Binding a minibinder to an AraC family regulator

The starting design was an 88-residue minibinder that lay with its first two helices against an AraC family transcriptional regulator from Actinomycetes. Every verdict on binding here came from a prediction of the interface, so structures and outcomes alike were computed rather than measured.

Target sequence: MAQDWSRYWRSPDRPLEVMHAHFERHVYHRHSHETYSFGVTETGAQSFSCRGSAHTSAAGMIMAFNPEDPHDGHATDALGFTYRIVHIGPELVSDTLTDATGRPTGLPLFIEPVVDDPGLAGALRSLHSALLGEAPSLRRDELLTTTITQLVRRAATRPIHPAGPAGRSARVARQVRQLLHDRLLDDLTIDDLARAAGASRYTVYRAFHAEYGLPPSDYQRQLRLRTARALIADGVPISAAATTTGFADQSHLTRWFTRYFGLTPGAYRRAVQPGEPVQPGEIGEPDKETTPPTTTARTGTATSPTTVRTENTPTTTARIKAATPATTARTGTTVPGATAGAGSTTPPVNVRAVTVARR

Starting binder sequence: MARSNVAKMAVRLIKYLRNPPSTDVMEKFVRALIRLYGRGALKQLIRVLKAFIRSTKKDRRKYSKKFRKALKKFYRYVKRKYRKWKRR

The two are predicted to dock like this:
Amino acid sequence: MAQDWSRYWRSPDRPLEVMHAHFERHVYHRHSHETYSFGVTETGAQSFSCRGSAHTSAAGMIMAFNPEDPHDGHATDALGFTYRIVHIGPELVSDTLTDATGRPTGLPLFIEPVVDDPGLAGALRSLHSALLGEAPSLRRDELLTTTITQLVRRAATRPIHPAGPAGRSARVARQVRQLLHDRLLDDLTIDDLARAAGASRYTVYRAFHAEYGLPPSDYQRQLRLRTARALIADGVPISAAATTTGFADQSHLTRWFTRYFGLTPGAYRRAVQPGEPVQPGEIGEPDKETTPPTTTARTGTATSPTTVRTENTPTTTARIKAATPATTARTGTTVPGATAGAGSTTPPVNVRAVTVARR
Amino acid sequence: MARSNVAKMAVRLIKYLRNPPSTDVMEKFVRALIRLYGRGALKQLIRVLKAFIRSTKKDRRKYSKKFRKALKKFYRYVKRKYRKWKRR
């Protein structure tokens, strides 16, 4: 019986990362990314909600998420799904289009979260394979340019309308978001958010959920997890990352990190720093990530050195070699409730990165 | 007064640093802060470390000599990094 696995690569100097994964039991907690995200489902199907509607991406189909599109994800059935996903920073998309067209372009918008286009799926797969397989830089750049150009031409719509005229609700939501970013580590209450935004508690929840598709508390946890992930990617010991980002301890971080990102902090660290021995924390703390390899380091694939990989928003962390030993998280992570708690919009929003959804 | 995220993370790390810090850990943490919050993080970190060093002088019984030395070493490292950045 196949186990969940993932293989991950991140560019050392550009906002670009990829993951190849198989999930049977993992359920992504609802989240969003600061990047564009494009996934190709290879086998099985993944179900998710995005922008108020339920969707299913079956084999051969593409998932397309704009920056900050909230989404979740789960296997449509017990056989699971396998997919490849590419995360591309908005600045990289814009720069690529400007280069290709010879003039500044706006950021593209992908309205359809599921696209059935075999040619485009092939282009994404080729780009993904080149990035994950460490193809030469020139080939990676060529595939990136052509794939972004094709995605925009075939699946994007024209950007942009002015925001809706009821700007007060959107303004409240933006003020709350800014406070969550500015005071990330504070033990904020809903009254703190309401006072800062000059709105009732109910208005804060409604406005924020309408604008961002997540409750403020879930959004705050997501930010703390992204911050911890960035620290780990730069080599900060996992227990120090947990403590500095507002988690009670490493176990607390591990539970939520896995729910959001689809693998443990230790597996993520190995994926982003391949070939390095596990290093104890400098401050006399033994690094628990010297734990022996899991009893099963495997992929559903044959003999390839397959690595467990994190999926997530790009960070600007140091270079990462692909191919780390797989860490089998038999995620006992069930779907905690709370799925629809965010979604007055029709059902679940957004998914793709192998991250823990719902919780 | 509300403190910045950099300040709060630094205080939390300082409490984690009970022994002389590895230069390696200090460097990794500072690099991550710069990536997350920009080079302005260095100035904020200097301010927080300076204030915390003063605090340990007021309550020497609460903070070991080893801890105070580690804190000063971290402060000097961040100052050197900041001076290099300003010259560029």
């Amino acid at each position: 019986m196949a186990q969940d696995w993932s293989r991950y690569w991140r560019s050392p100097d550009r906002p670009l990362e990829v993951m190849h994964a198989h999930f049977e039991r993992h359920v992504y907690h609802r989240h969003s990314h600061e990047t564009y995200s494009f996934g190709v489902t290879e086998t099985g199907a993944q179900s998710f909600s995005c922008r108020g509607s339920a969707h299913t991406s079956a084999a051969g189909m593409i998932m397309a998420f704009n920056p900050e599109d909230p989404h979740d994800g789960h296997a449509t059935d017990a056989l699971g799904f396998t997919y490849r996903i590419v995360h591309i920073g908005p600045e990289l998309v814009s720069d690529t289009l400007t280069d290709a067209t010879g003039r500044p372009t706006g950021l593209p918008l992908f309205i359809e979260p599921v696209v059935d286009d075999p040619g485009l799926a092939g282009a994404l797969r080729s780009l993904h394979s080149a990035l994950l397989g460490e193809a030469p830089s020139l080939r990676r750049d060529e595939l990136l340019t052509t794939t972004i150009t094709q995605l925009v031409r075939r699946a994007a719509t024209r950007p942009i309308h002015p925001a809706g005229p009821a700007g007060r609700s959107a303004r409240v939501a933006r003020q709350v978001r800014q406070l969550l970013h500015d005071r990330l580590l504070d033990d904020l209450t809903i009254d703190d958010l309401a006072r800062a935004a000059g709105a009732s508690r109910y208005t804060v929840y409604r406005a924020f959920h309408a604008e961002y598709g997540l409750p403020p508390s879930d959004y705050q946890r997501q930010l703390r997890l992204r911050t911890a992930r960035a620290l780990i990617a730069d080599g900060v010991p996992i227990s120090a990352a947990a403590t500095t980002t507002g988690f009670a301890d490493q176990s607390h971080l591990t539970r939520w990190f896995t729910r959001y990102f689809g693998l443990t902090p230790g597996a993520y660290r190995r994926a982003v720093q391949p070939g390095e021995p596990v290093q104890p924390g400098e401050i006399g703390e033994p690094d628990k990530e010297t734990t022996p390899p899991t009893t099963t380091a495997r992929t559903g694939t044959a003999t390839s050195p397959t690595t467990v990989r994190t999926e997530n928003t790009p960070t600007t962390t140091a270079r990462i070699k692909a191919a780390t030993p797989a860490t089998t998280a038999r995620t006992g992570t069930t779907v905690p409730g709370a799925t629809a708690g965010a979604g007055s919009t029709t059902p679940p929003v957004n998914v793709r990165a192998v991250t823990v959804a719902r919780r | 007064m509300a403190r910045s995220n950099v300040a709060k993370m630094a205080v939390r790390l300082i409490k984690y640093l009970r022994n002389p810090p590895s230069t390696d850990v200090m460097e990794k943490f500072v690099r991550a802060l710069i990536r997350l919050y920009g080079r302005g993080a260095l100035k904020q970190l200097i301010r927080v470390l300076k204030a915390f060093i003063r605090s340990t002088k007021k309550d020497r019984r609460k903070y070991s000599k080893k801890f105070r030395k580690a804190l000063k070493k971290f402060y000097r490292y961040v100052k050197r990094k900041y001076r290099k950045w300003k010259r560029r």

Along binder helix 1, Asn5 hydrogen-bonded to the backbone of target His181 and Leu184, and Lys8 rested on target Leu185 while forming a salt bridge with Asp186. Binder Met9 nestled among target Leu185, Thr227 and Leu231. Binder Arg12 and Leu13 met target Thr244, with Arg12 also bonding to the backbone of Thr243. Binder Tyr16 lay against target Ser239, Ala240 and Glu285 and hydrogen-bonded to the serine, while Ser22, in the following loop, bonded to target Glu282.

Along binder helix 2, Phe29 covered target Leu231, Val236 and Thr244. Around it, binder Val25, Lys28, Ala32 and Leu36 lined the target stretch from Ala230 to Pro237, and binder Arg31 and Arg35 both formed salt bridges with target Asp234. Each mutant was built on the best design so far, called the incumbent, and compared with it.

1. The swap Tyr63→Phe had a predicted effect that was about neutral for binding. Binder position 63 sat in a loop, and neither ring made lasting contact with the target, so removing the hydroxyl took nothing from the interface. A backbone hydrogen bond appeared between binder Met1 and target Asp182, without evident benefit. The starting design remained the incumbent.

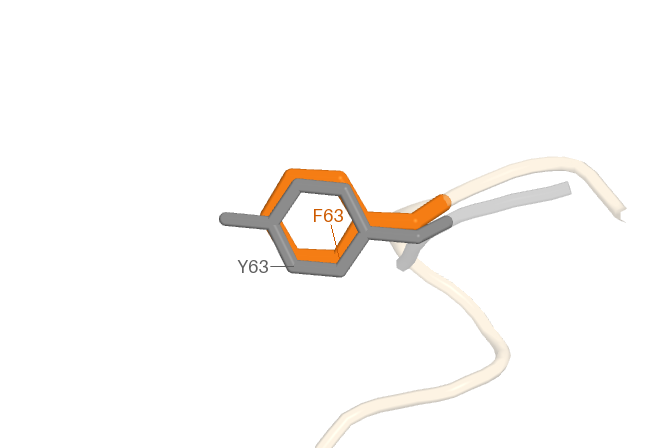
Tyr63→Phe, with the old side chain gray and the new one orange; target residues, blue in close-ups, are too distant to appear here. The close-ups each come from a single predicted structure, whose polar contacts are dashed; some don't hold up in repeat predictions, and the text doesn't count them.

2. The predicted affinity conferred by Asp24→His trailed that of the incumbent. Asp24, on binder helix 2, had only grazed target Glu282, and histidine found no steady partner. The backbone bond from binder Met1 to target Asp182 appeared here too. These contacts did not explain the loss, and the swap was dropped.

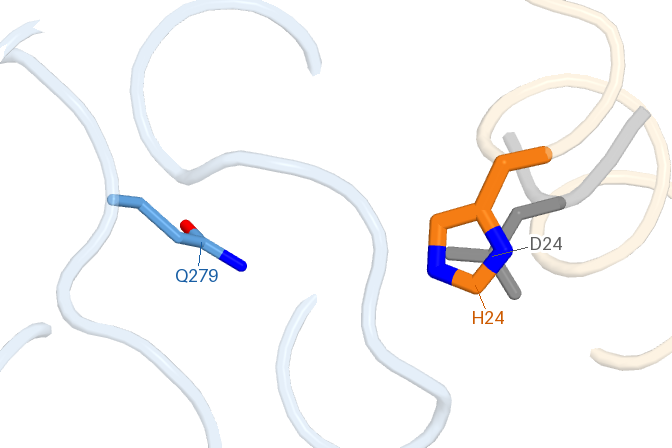
Asp24→His, shown with target Gln279.

3. In the mutant Met9→Leu, modelled target binding was diminished. Leucine at this helix 1 position kept target Leu185 and Thr227 but exchanged Leu231 for Thr244, while binder Leu13 lost its own contact with Thr244. Both side chains are hydrophobic, so the difference probably lay in shape: flexible, unbranched methionine can reach where the shorter, forked leucine cannot. Met9 stayed.

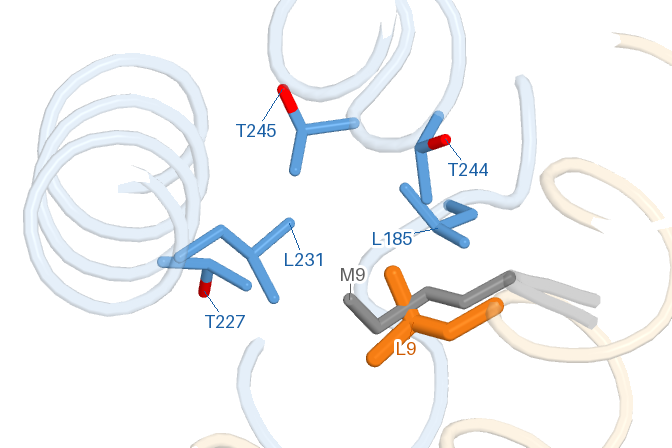
Met9→Leu among target Leu185, Thr227, Leu231, Thr244 and Thr245.

4. Binding to the target was examined for Tyr16→Leu with Phe29→Trp, and the computed result was a large loss relative to the incumbent. The mutant could not be placed reliably on the target, so its new contacts were unknown. Leucine lacks the ring and hydroxyl that binder Tyr16 had offered near target Ser239, and tryptophan may have been too bulky for the site among target Leu231, Val236 and Thr244. Either swap or both could have been responsible, and neither was kept.

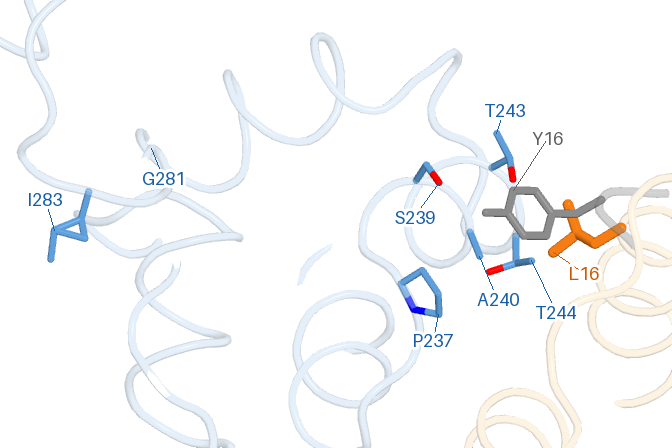
Tyr16→Leu, with target residues including Pro237, Ser239, Ala240 and Thr243.

5. According to the prediction, Asn5→Gln with Leu17→Arg made the binder worse at holding the target. The longer amide on helix 1 still bonded to the backbone of target His181 but no longer to that of Leu184. In the binder loop, Leu17 had brushed target Ile283, whereas arginine made no persistent contact. A poorer reach for the amide and a charge in place of a hydrophobic group were both plausible costs, and the pair was discarded.

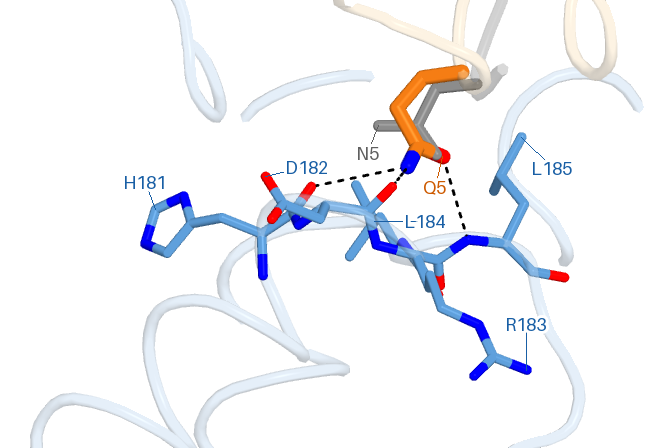
Asn5→Gln beside the target stretch from His181 to Leu185.

6. The entry Pro21→Leu with Lys28→Ile was predicted to be unfavorable for binding. Binder loop position 21 had no stable contact in either form. On helix 2, Lys28 had lain against target Asp234 and Gly235, and isoleucine shifted to Gly235 and Val236. Binder Arg31 lost its salt bridge and hydrogen bond to target Asp234, and binder Phe29 lost target Leu231. New packing of binder Arg35 against Asp234 and binder Leu36 against Leu231 apparently did not compensate. Neither swap was carried forward.

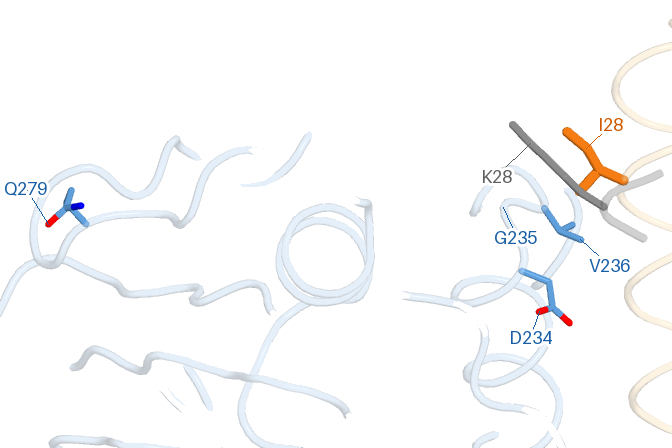
Lys28→Ile with target Asp234, Gly235, Val236 and Gln279.

7. The expected affinity conferred by Pro21→Ser with Arg35→Asn roughly equalled that of the incumbent. Binder position 21 again stayed clear of the interface. On helix 2, Asn35 replaced the salt bridge to target Asp234 with a hydrogen bond to the same residue, which suggested that a neutral polar partner could serve there. With nothing gained, the incumbent stood.

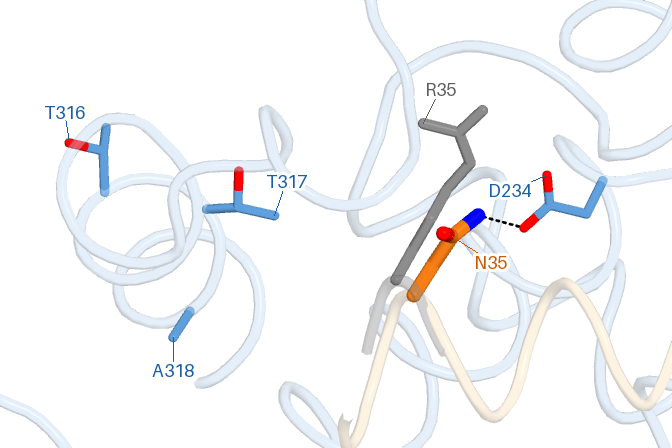
Arg35→Asn with target Asp234, Thr316, Thr317 and Ala318.

8. In the mutant Phe29→Met, predicted target binding was greatly diminished. The ring on binder helix 2 had spanned target Leu231, Val236 and Thr244, but methionine held only Val236. On helix 1, Arg12 and Tyr16 lost their hydrogen bonds to target Thr243 and Ser239, although binder Arg35 and Leu36 gained packing against target Asp234 and Leu231. The broad, rigid ring probably helped seat both helices, a job that a slender hydrophobic chain could not do. Phe29 was retained.

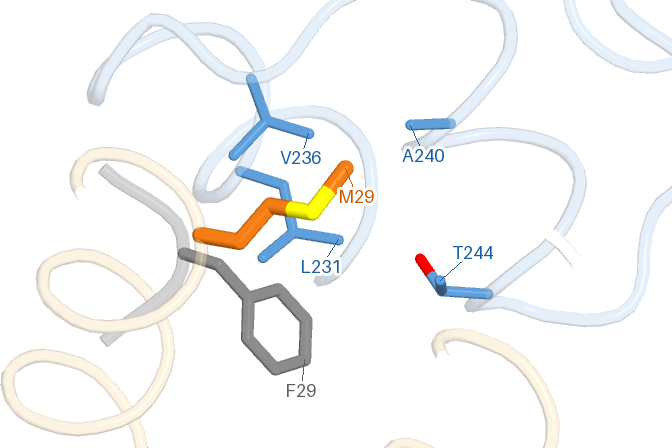
Phe29→Met among target Leu231, Val236, Ala240 and Thr244.

9. When binding was examined for Asn5→Val with Tyr16→Trp, the computed result was a gain over the incumbent. Both swaps lay on binder helix 1. Valine gave up the backbone hydrogen bonds of asparagine and leaned on target Leu184. Tryptophan kept target Ala240 and the hydrogen bond to Ser239, left Glu285, and spread onto Pro237 and Thr243. An indole offers a wider face while still carrying a hydrogen-bond donor, and valine suits a leucine neighbor, so added nonpolar packing was a likely cause. The credit could not be divided, and both swaps entered the new incumbent.

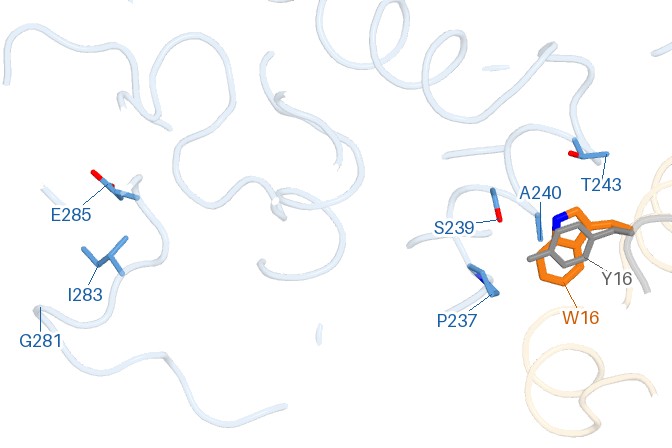
Tyr16→Trp, with target residues including Pro237, Ser239, Ala240, Thr243 and Glu285.

10. According to the prediction, Ala2→Asn made the binder better at holding the target. Alanine, at the start of helix 1, had made no steady contact, and asparagine came just within reach of target His181 and Asp182. Elsewhere, binder Val5 gained target Arg183, binder Lys28 formed a salt bridge with target Glu276, and binder Trp16 let go of target Thr243. The direct contact was so light that a small resettling of the binder seemed the likelier explanation. Asn2 joined Val5 and Trp16 in the incumbent.

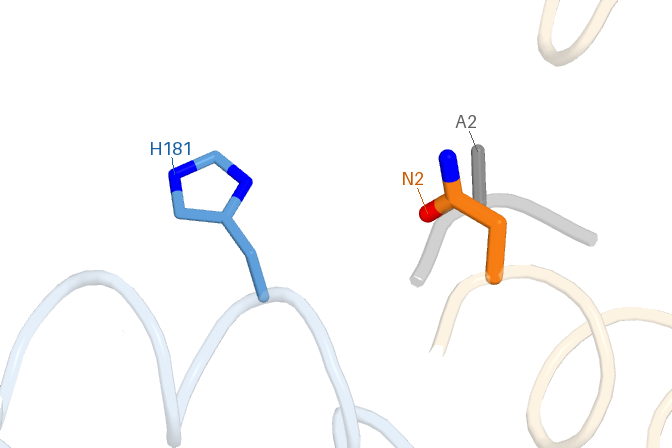
Ala2→Asn beside target His181.

11. The swap Tyr37→Leu had a strongly unfavorable effect on predicted binding. Tyr37, on binder helix 2, had only skimmed target Thr227, and leucine lost that touch. So faint a contact did not account for the size of the loss. The tyrosine may have supported the binder's own fold, though this was conjecture. It stayed in place.

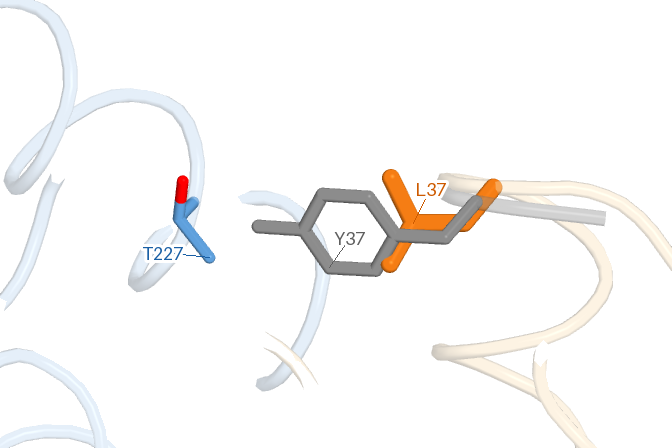
Tyr37→Leu beside target Thr227.

12. The modelled affinity conferred by Met1→Arg with Trp16→Arg fell far behind that of the incumbent. Binder Met1 had rested on target Asp182, but arginine found no lasting contact despite its opposite charge. At binder position 16, arginine lost target Pro237, Ser239 and Ala240, hydrogen bond included, and lay against Thr243, where binder Arg12 ceased to pack. A flexible, charged chain was probably a poor substitute for a ring on this small, uncharged patch, but the swaps were not separated. Both were rejected.

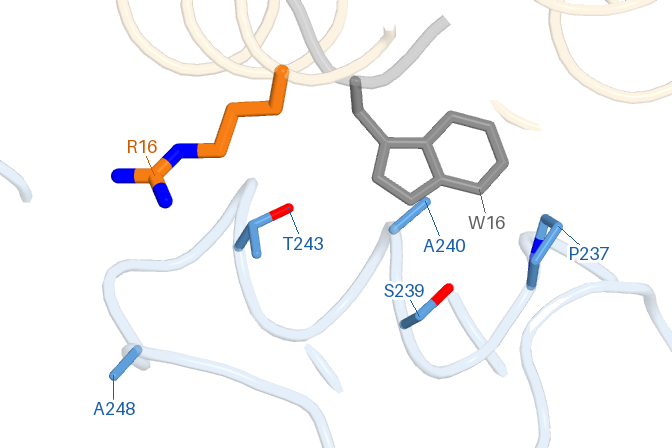
Trp16→Arg with target Pro237, Ser239, Ala240, Thr243 and Ala248.

13. In the mutant Arg35→Tyr, computed target binding was sharply diminished. Tyrosine on binder helix 2 settled against target Ala230, and the salt bridge to Asp234 was gone, although binder Lys28 gained packing on that aspartate. Asparagine had been tolerated here in mutant 7, on an earlier incumbent, while keeping a hydrogen bond to Asp234. The likely problem was therefore the missing polar link or the bulk of the ring, more than the missing charge. Arg35 stayed.

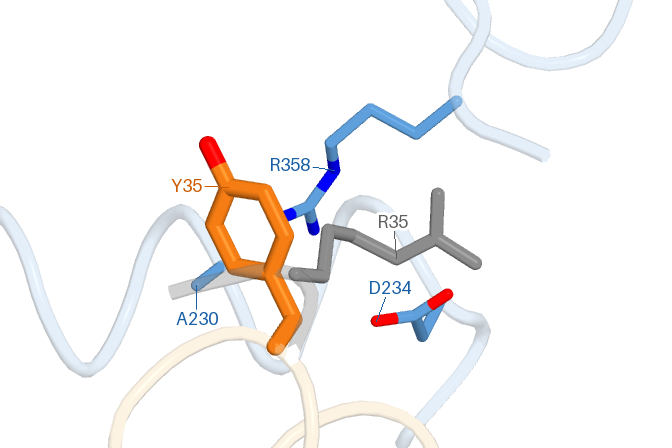
Arg35→Tyr with target Ala230, Asp234 and Arg358.

14. Binding was examined for Met9→Leu with Phe29→Leu, and the predicted result was a large loss relative to the incumbent. Binder Met9 and Phe29 had converged on target Leu231 from their separate helices. No dependable bound arrangement emerged for the mutant, so there were no new contacts to read. Shortening both side chains plausibly hollowed out the hydrophobic center of the interface, and the incumbent was unchanged.

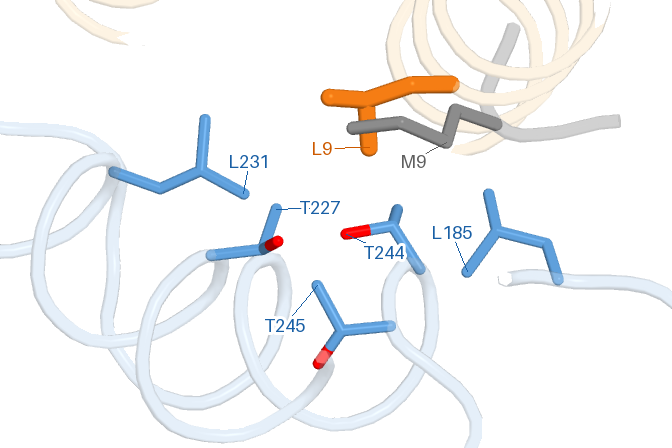
Met9→Leu in the paired mutant, with target Leu185, Thr227, Leu231, Thr244 and Thr245.

15. According to the prediction, Met9→Leu alone made the incumbent far worse at holding the target. As in mutant 3, leucine kept target Leu185 and Thr227 and traded Leu231 for Thr244. This time binder Val5 also lost target Arg183. The repeated pattern supported the inference that reaching Leu231 mattered. Because this swap sufficed for a large loss, mutant 14 said little about Phe29→Leu by itself. Met9 was kept.

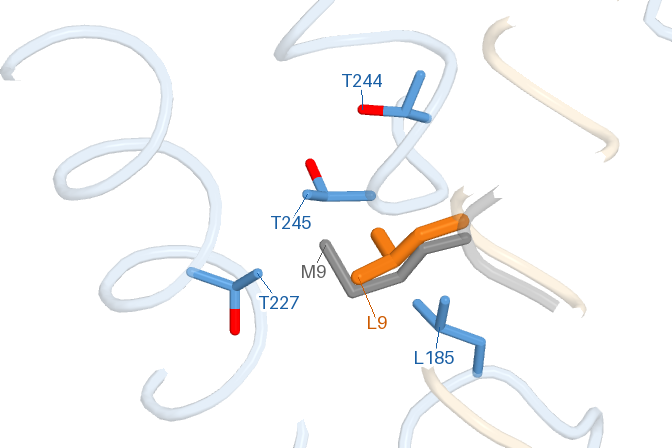
Met9→Leu, with the old binder laid onto the new pose, beside target Leu185, Thr227, Thr244 and Thr245.

The best design overall was mutant 10, which carried Ala2→Asn, Asn5→Val and Tyr16→Trp. It was predicted to bind better than the starting design, and its interface was modelled with confidence.

Final binder sequence: MNRSVVAKMAVRLIKWLRNPPSTDVMEKFVRALIRLYGRGALKQLIRVLKAFIRSTKKDRRKYSKKFRKALKKFYRYVKRKYRKWKRR

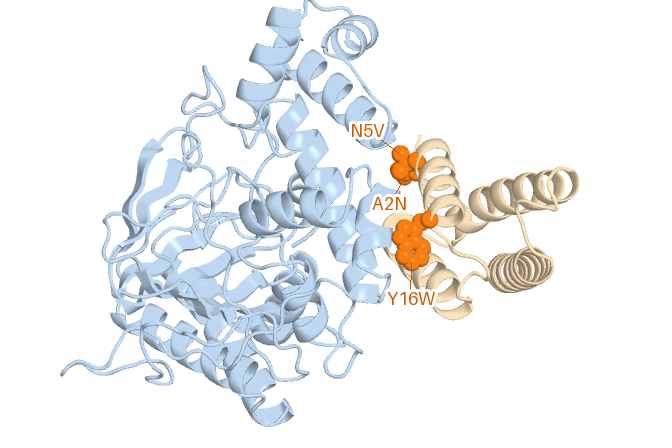
The whole final complex, with the target pale blue, the binder pale orange and the side chains that differ from the start as orange spheres.

For this target, the predictions favored a hydrophobic center on target Leu231, supplied by a long, unbranched methionine at binder position 9 and a phenylalanine ring at 29. On the flanks they favored the combination of valine at binder position 5, against target Arg183 to Leu185, and tryptophan at 16, over target Pro237, Ser239 and Ala240. Asparagine at binder position 2 added to this. Target Asp234 was best met by polar partners, namely binder Arg31 and either arginine or, apparently, asparagine at 35, while binder Lys8 and Lys28 paired with target Asp186 and Glu276.

The binder swaps to avoid, by these predictions, were leucine at 9, methionine at 29 and tyrosine at 35, along with histidine at 24 and leucine at 37, where the original residues hardly met the target. Leucine or arginine at 16 and isoleucine at 28 were also suspect, though each was seen only alongside another swap.